# Nanobody variants against a transposase zinc-ribbon protein

The target was a transposase zinc-ribbon domain-containing protein from *Reyranella soli*, possibly a single domain of it.

Target sequence: MEQELNRRTREALAMFADEVSAHRYLERVLWPDGVRCPRCRSGSRVRKLNGASTRAGTYKCYGCRKMFSLLHGTVMSSSHVPAHKWLQAIYLTDGGTRPMRPYHLHRILDVSFKTASSMMRRICEE

Starting nanobody, numbered sequentially: QVQLQESGGGLVQPGGSLRLSCAASGSTSSILRMGWYRQAPGKQRELVAAIFSFGSINYADSVKGRFTISRDNAKNTVYLQMNSLKPEDTAVYYCTARSLSGSGLYWGQGTQVTVSS

Predicted complex (target, then binder):
Amino acid sequence: MEQELNRRTREALAMFADEVSAHRYLERVLWPDGVRCPRCRSGSRVRKLNGASTRAGTYKCYGCRKMFSLLHGTVMSSSHVPAHKWLQAIYLTDGGTRPMRPYHLHRILDVSFKTASSMMRRICEE
Amino acid sequence: QVQLQESGGGLVQPGGSLRLSCAASGSTSSILRMGWYRQAPGKQRELVAAIFSFGSINYADSVKGRFTISRDNAKNTVYLQMNSLKPEDTAVYYCTARSLSGSGLYWGQGTQVTVSS
Repeated sequence: MEQELNRRTREALAMFADEVSAHRYLERVLWPDGVRCPRCRSGSRVRKLNGASTRAGTYKCYGCRKMFSLLHGTVMSSSHVPAHKWLQAIYLTDGGTRPMRPYHLHRILDVSFKTASSMMRRICEE
Repeated sequence: QVQLQESGGGLVQPGGSLRLSCAASGSTSSILRMGWYRQAPGKQRELVAAIFSFGSINYADSVKGRFTISRDNAKNTVYLQMNSLKPEDTAVYYCTARSLSGSGLYWGQGTQVTVSS
């Protein structure tokens, strides 16, 4: 129903309004006990990178001297689409009473139709 | 990895009540949504209720006012309280979870709910 879709769209846009809020949410759910390096599993020698040239959600392990991403291992991995749009897409595509259509999703997220279709395939085919 | 264990199905008379439970185990911190789908013989699978980790809840129109979904975060368990049951509610009920990790979507094995005189 369009009224349900309009309500859920407003909720998605408010809850996942920007990359900062999206990453804060993802840090809480993916690392409830704090960030750990995926290679050496150290928590104490890891720092979040906050520089202007660094993609949000990037960390460095000083034990391994390698960087890693908050998004690694998620449906959002290796995607140029920002995380907040991915979270909006997941919310809108999953748990509704009617199937989401790529035509509506691409307009809501302000991404190309091809991008919205690709995102939905990754979300739904899982 | 998420494993889902359903319980609480059974046979009940019209107008009766049942409470379904679904306990999640494994990588449960990454669960974005838990919910219930049902499938009656000869019909397509349909959403019954969904609850998202950020608090949003959605119900199918056919169950609004009769069914209530809730979550116990300490037990990683979701419940479906089903009141005023009708023969049309007869179906296999599946617990589902959407996780941000791994493949993303998980299903329980289902529990039979039968509403009959």

All structures and binding effects are computed predictions, with no experimental measurements behind them.

## S101E and G102R

In the binder's CDR3, Ser101 grazed the target's Leu30 and Gly73, while Gly102 made a backbone hydrogen bond to Gly73. The variant ranked better and became the parent sequence. Glu101 made little contact, and Arg102 lay against the target's Arg122 despite their like charges. The gain may have come indirectly, as binder Leu100 now packed against target Leu26 and Leu30 and hydrogen-bonded to the Val75 backbone.

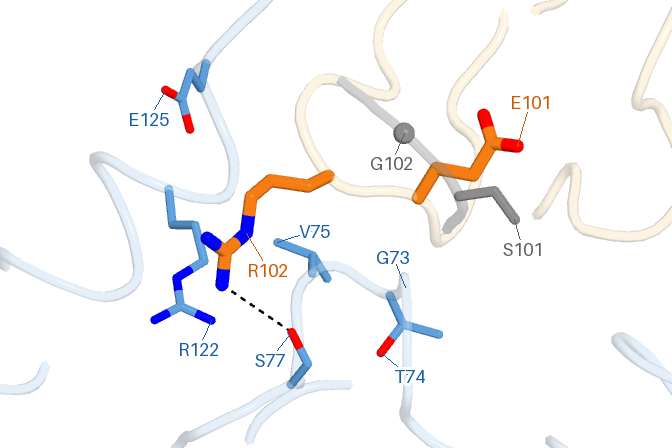
S101E and G102R near target Gly73, Val75 and Arg122, with old side chains gray, new ones orange and target residues blue. The close-ups each come from a single predicted structure, whose polar contacts are dashed; the text counts only contacts that most of the models share.

## L32K and R33T

CDR1's Leu32 rested on the target's Tyr25 and Ile90, and binder Arg33 formed a salt bridge with target Asp94. These swaps were predicted to weaken binding and were dropped. Lys32 took over the salt bridge but lost Tyr25, while Thr33 hardly reached Asp94. Moving the positive charge was apparently a poor trade.

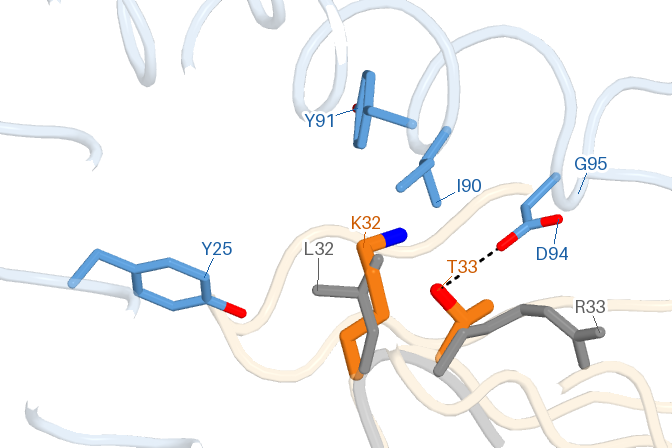
L32K and R33T with target Tyr25, Ile90 and Asp94.

## L32P

Proline alone replaced binder Leu32, which contacted target Tyr25 and Ile90. The ranking barely moved, and the parent sequence stayed. Pro32 only brushed Tyr25, but binder Ser56 and Asn58 gained hydrogen bonds. Either these compensated or leucine's packing had been worth little.

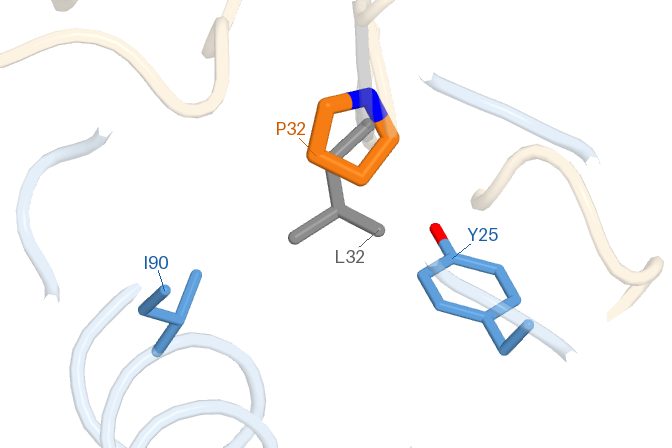
L32P with target Tyr25 and Ile90.

## S53M and F54V

In CDR2, Ser53 hydrogen-bonded to the target's Tyr25, and Phe54 covered its Met15, Phe16, Tyr25 and Tyr91. The modelled interaction was about as strong, and neither swap was kept. Met53 found no stable partner and Val54 retained only Met15. New hydrogen bonds from binder Ser29 and Ser56 may have offset the losses.

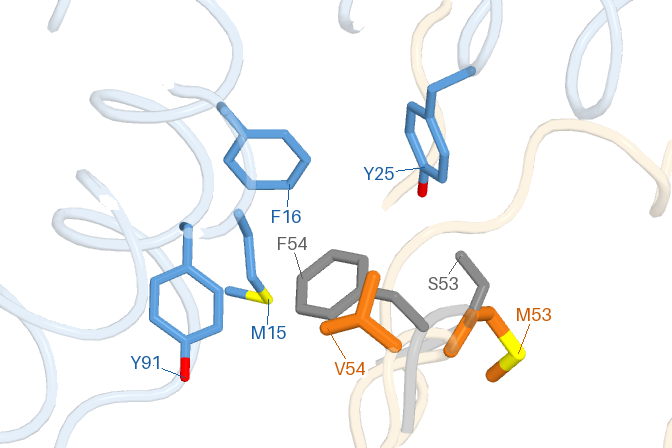
S53M and F54V with target Met15, Phe16, Tyr25 and Tyr91.

## F54M and Y59K

Binder Phe54 sat on that largely aromatic patch, while Tyr59, also in CDR2, skimmed target Thr97. This variant ranked level with the parent sequence and was set aside. Met54 kept target Met15 and Phe16, and Lys59 remained peripheral. A ring at 54 again seemed dispensable.

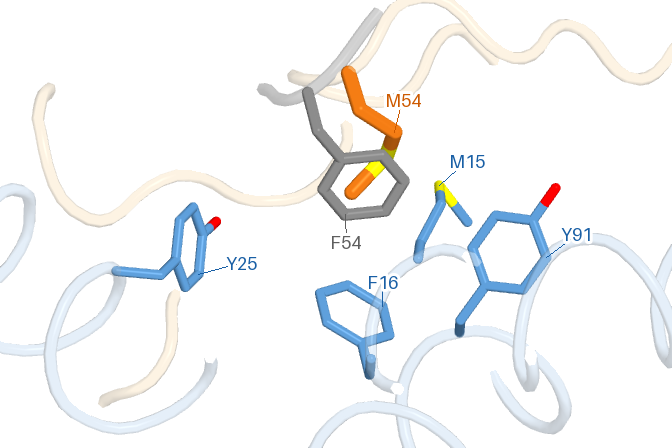
F54M with target Met15, Phe16, Tyr25 and Tyr91.

## F52N, L100I and E101S

CDR2's Phe52 packed against target Tyr91. Binder Leu100 contacted target Leu26, Leu30 and the Val75 backbone, and Glu101 lightly touched the Gly73–Val75 loop. The variant was expected to be a much weaker binder and was discarded. Ile100 kept leucine's contacts and added target Thr74 and Met76, while Ser101 changed little. However, Asn52 scarcely reached Tyr91, and framework Leu47 left the target's Gly95–Thr97 loop. Lost packing there was a plausible cause, though no swap was isolated.

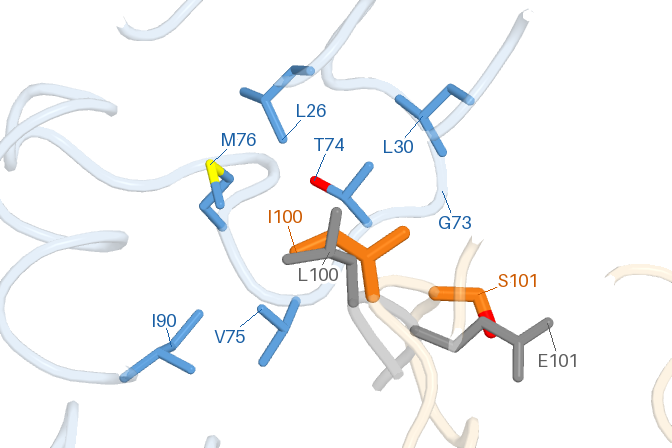
L100I and E101S with target Leu26, Leu30 and Gly73 to Met76.

## F52W and F54D

Both binder phenylalanines touched target Tyr91, with Phe54 also covering Met15, Phe16 and Tyr25. Predicted binding was essentially unchanged, so the parent sequence stood. The pose shifted, with Trp52 spanning Met15, Phe16 and Tyr91 and Asp54 lying against Tyr25. The larger ring probably filled in for the missing one.

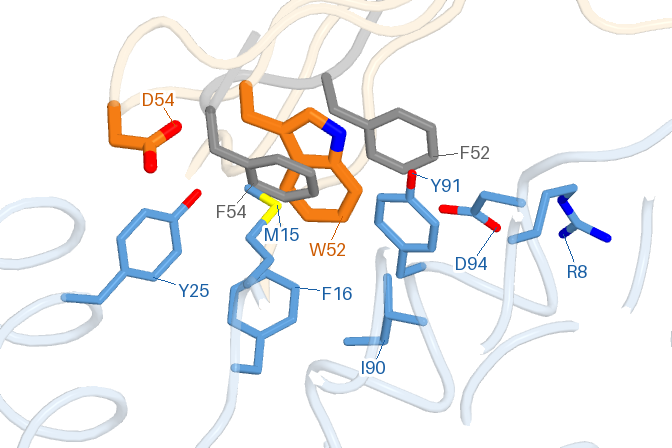
F52W and F54D with target Met15, Phe16, Tyr25 and Tyr91.

## S30R

CDR1's Ser30 had only glancing contact with target Val29 and Leu30. Arginine ranked about the same and was not adopted. It lay along Leu30 and hydrogen-bonded to the target backbone at His72 and Gly73, but binder Ser29, Arg98 and Leu105 lost packing, perhaps cancelling the benefit.

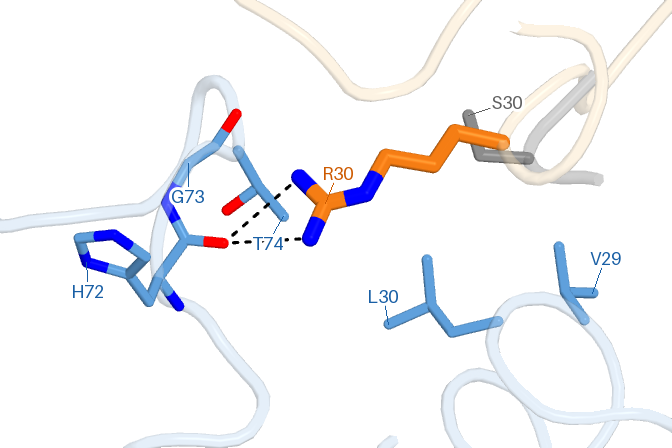
S30R with target Val29, Leu30, His72 and Gly73.

## S30G, S53N and E101T

Binder Ser30 and Glu101 hardly touched the target, whereas Ser53 hydrogen-bonded to its Tyr25. The modelled interaction got stronger, and all these swaps entered the parent sequence. Gly30 and Thr101 stayed marginal. Asn53 kept the hydrogen bond and also packed against Tyr25, while binder Arg102 settled on target Val75. The closer fit may have helped, but the credit could not be divided.

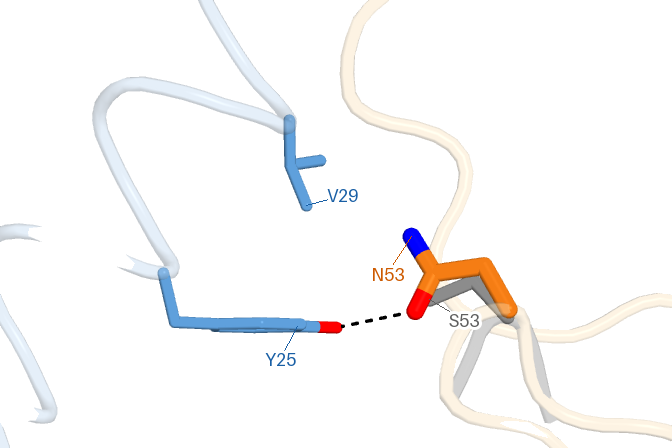
S53N with target Tyr25 and Val29.

## G30L

Binder Gly30 sat at the edge of target Val29 and Leu30. Leucine made no real difference to the ranking, so glycine stayed. The new side chain packed against the target's Leu30, but binder Leu100 lost that same partner and Ser29 left target Pro32. Contact seemed to be redistributed rather than added.

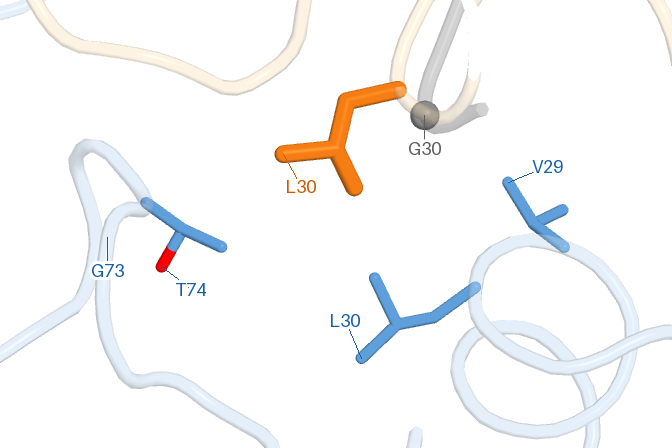
G30L with target Val29 and Leu30.

## A50S, R98S and L100V

CDR2's Ala50 grazed target Gly95. CDR3's Arg98 formed a salt bridge with target Asp94, packed against Ile90 and Ile123, and hydrogen-bonded to the Ile123 backbone. Binder Leu100 lay on target Leu26 and Leu30. The variant ranked worse and was dropped. Ser50 hydrogen-bonded to the Gly95 backbone and Val100 kept leucine's contacts, but Ser98 managed only a hydrogen bond to Asp94, and binder Asn53 lost its packing on Tyr25. Losing arginine's charge and reach likely contributed.

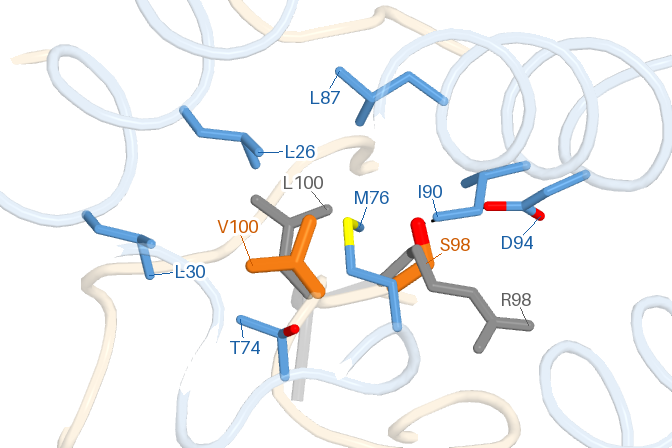
R98S and L100V with target Leu26, Leu30, Ile90 and Asp94.

## L32N

Binder Leu32, still against target Tyr25 and Ile90, became asparagine. This swap was predicted to strengthen binding and was carried forward. Asn32 took over the Tyr25 hydrogen bond from binder Asn53, which now packed against target Val29. Binder Leu100 reached Ile90, and Ser56 hydrogen-bonded to target Tyr91. Unlike proline, the small amide could both free space and bond to the tyrosine, which may explain the gain.

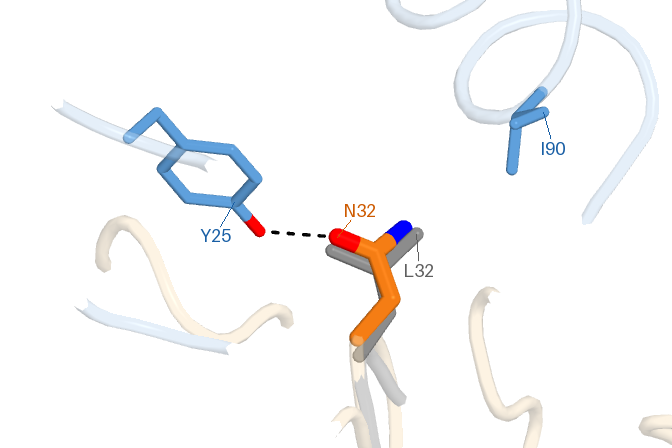
L32N with target Tyr25 and Ile90.

## I31L, F52N and L100I

CDR1's Ile31 brushed target Val29, and binder Phe52 rested on Tyr91. Binder Leu100 now nestled among target Val29, Leu87 and Ile90. The variant ranked far worse and was rejected. Its placement was too uncertain to read contacts from, but it shared F52N and L100I with the earlier steep drop, casting suspicion on that pair.

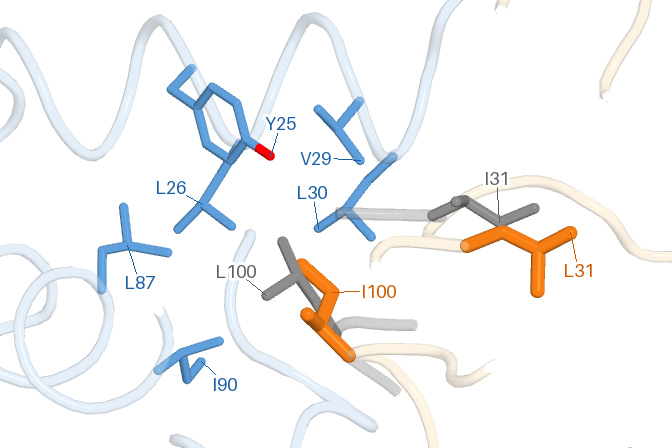
I31L and L100I with target Val29, Leu87 and Ile90.

## N53S, L100I and R102G

Binder Asn53 packed against target Tyr25 and Val29 and hydrogen-bonded to Arg28. Binder Leu100 occupied its hydrophobic site, and Arg102 skimmed the loop around target Val75. A weaker binder was expected from these swaps, and none was kept. Ser53 and Gly102 made only faint contact, while Ile100 exchanged Leu87 and Ile90 for target Leu26 and Leu30. With Phe52 intact, the drop was milder than in the other L100I variants, hinting that F52N had added to their losses.

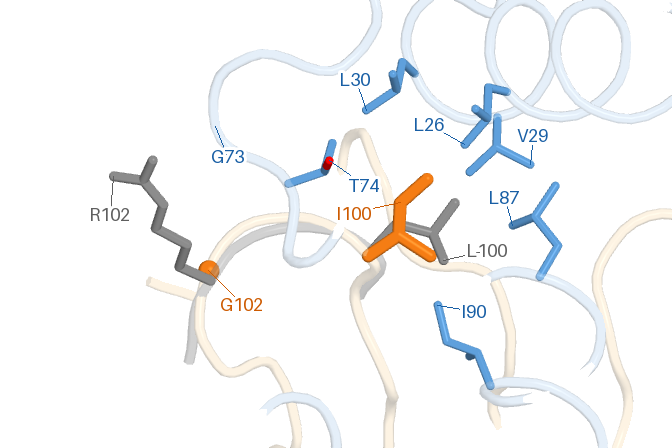
L100I and R102G with target Leu26, Val29, Leu30, Leu87 and Ile90.

## G30V, F54E and L100V

Binder Gly30 made a backbone hydrogen bond with target Val29, Phe54 covered the patch around Met15 and Phe16, and Leu100 reached Leu87 and Ile90. The modelled interaction became far weaker, leaving the parent sequence in place. No reliable binding geometry emerged. Charge at 54 without a compensating Trp52, or a shorter residue at 100, could have been responsible, as could valine at 30.

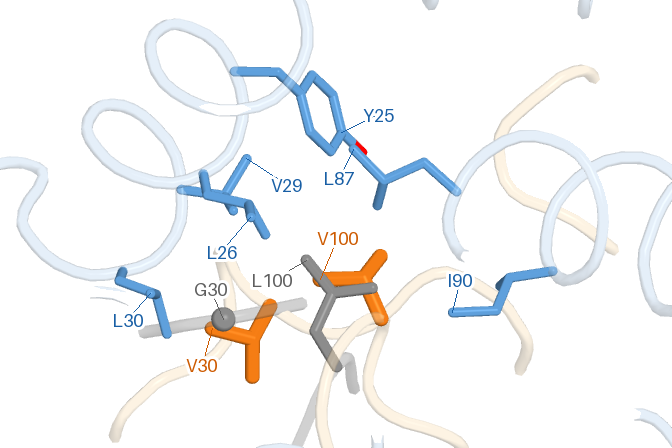
G30V and L100V with target Val29, Leu30, Leu87 and Ile90.

## L100N

Asparagine alone replaced binder Leu100, which packed against target Val29, Leu87 and Ile90 and hydrogen-bonded to the Val75 backbone. The swap was predicted to weaken binding sharply and was discarded. The complex could no longer be modelled with confidence. Asparagine resembles leucine in shape, so burying a polar amide among hydrocarbon side chains was the likely problem.

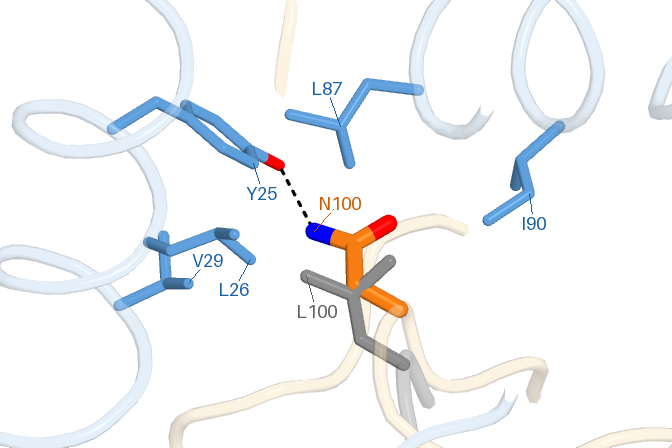
L100N with target Val29, Leu87 and Ile90.

## The final design

The best design carried S30G, L32N, S53N, S101T and G102R. It ranked far better than the start and had a confidently predicted interface.

Final sequence: QVQLQESGGGLVQPGGSLRLSCAASGSTSGINRMGWYRQAPGKQRELVAAIFNFGSINYADSVKGRFTISRDNAKNTVYLQMNSLKPEDTAVYYCTARSLTRSGLYWGQGTQVTVSS

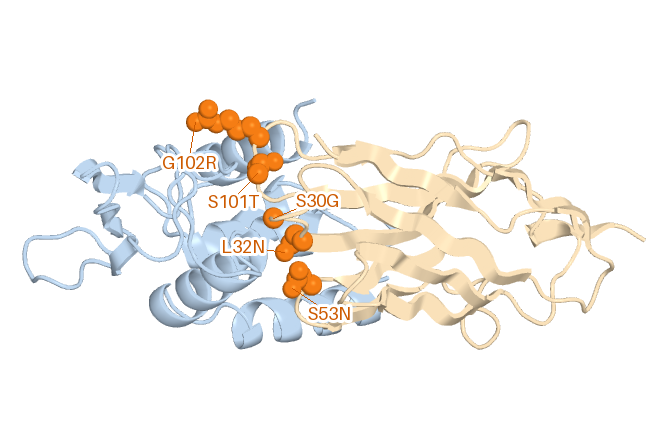
The final complex, with the target pale blue, the binder pale orange and side chains that differ from the start as orange spheres.

## What the predictions favor

The predictions favored leucine at binder position 100, packed against target Val29, Leu87 and Ile90. Asparagine there was very costly, and every variant with isoleucine or valine ranked worse, though each carried other swaps. They also favored an aromatic residue at 52 against target Tyr91, and arginines at 33 and 98 beside target Asp94, on evidence from combined swaps.

Around target Tyr25, small amides did best: asparagine at binder position 32, supported by a single swap, and less certainly at 53. Binder Ser56 and Asn58 supplied further hydrogen bonds and Leu47 packed on the target's Gly95–Thr97 loop, but none of these was varied. Binder positions 30 and 54 accepted several side chains, and extra contact at 30 brought no predicted gain.

The changes to avoid are a polar residue at 100, loss of the ring at 52, and shortening either arginine that pairs with the target's Asp94.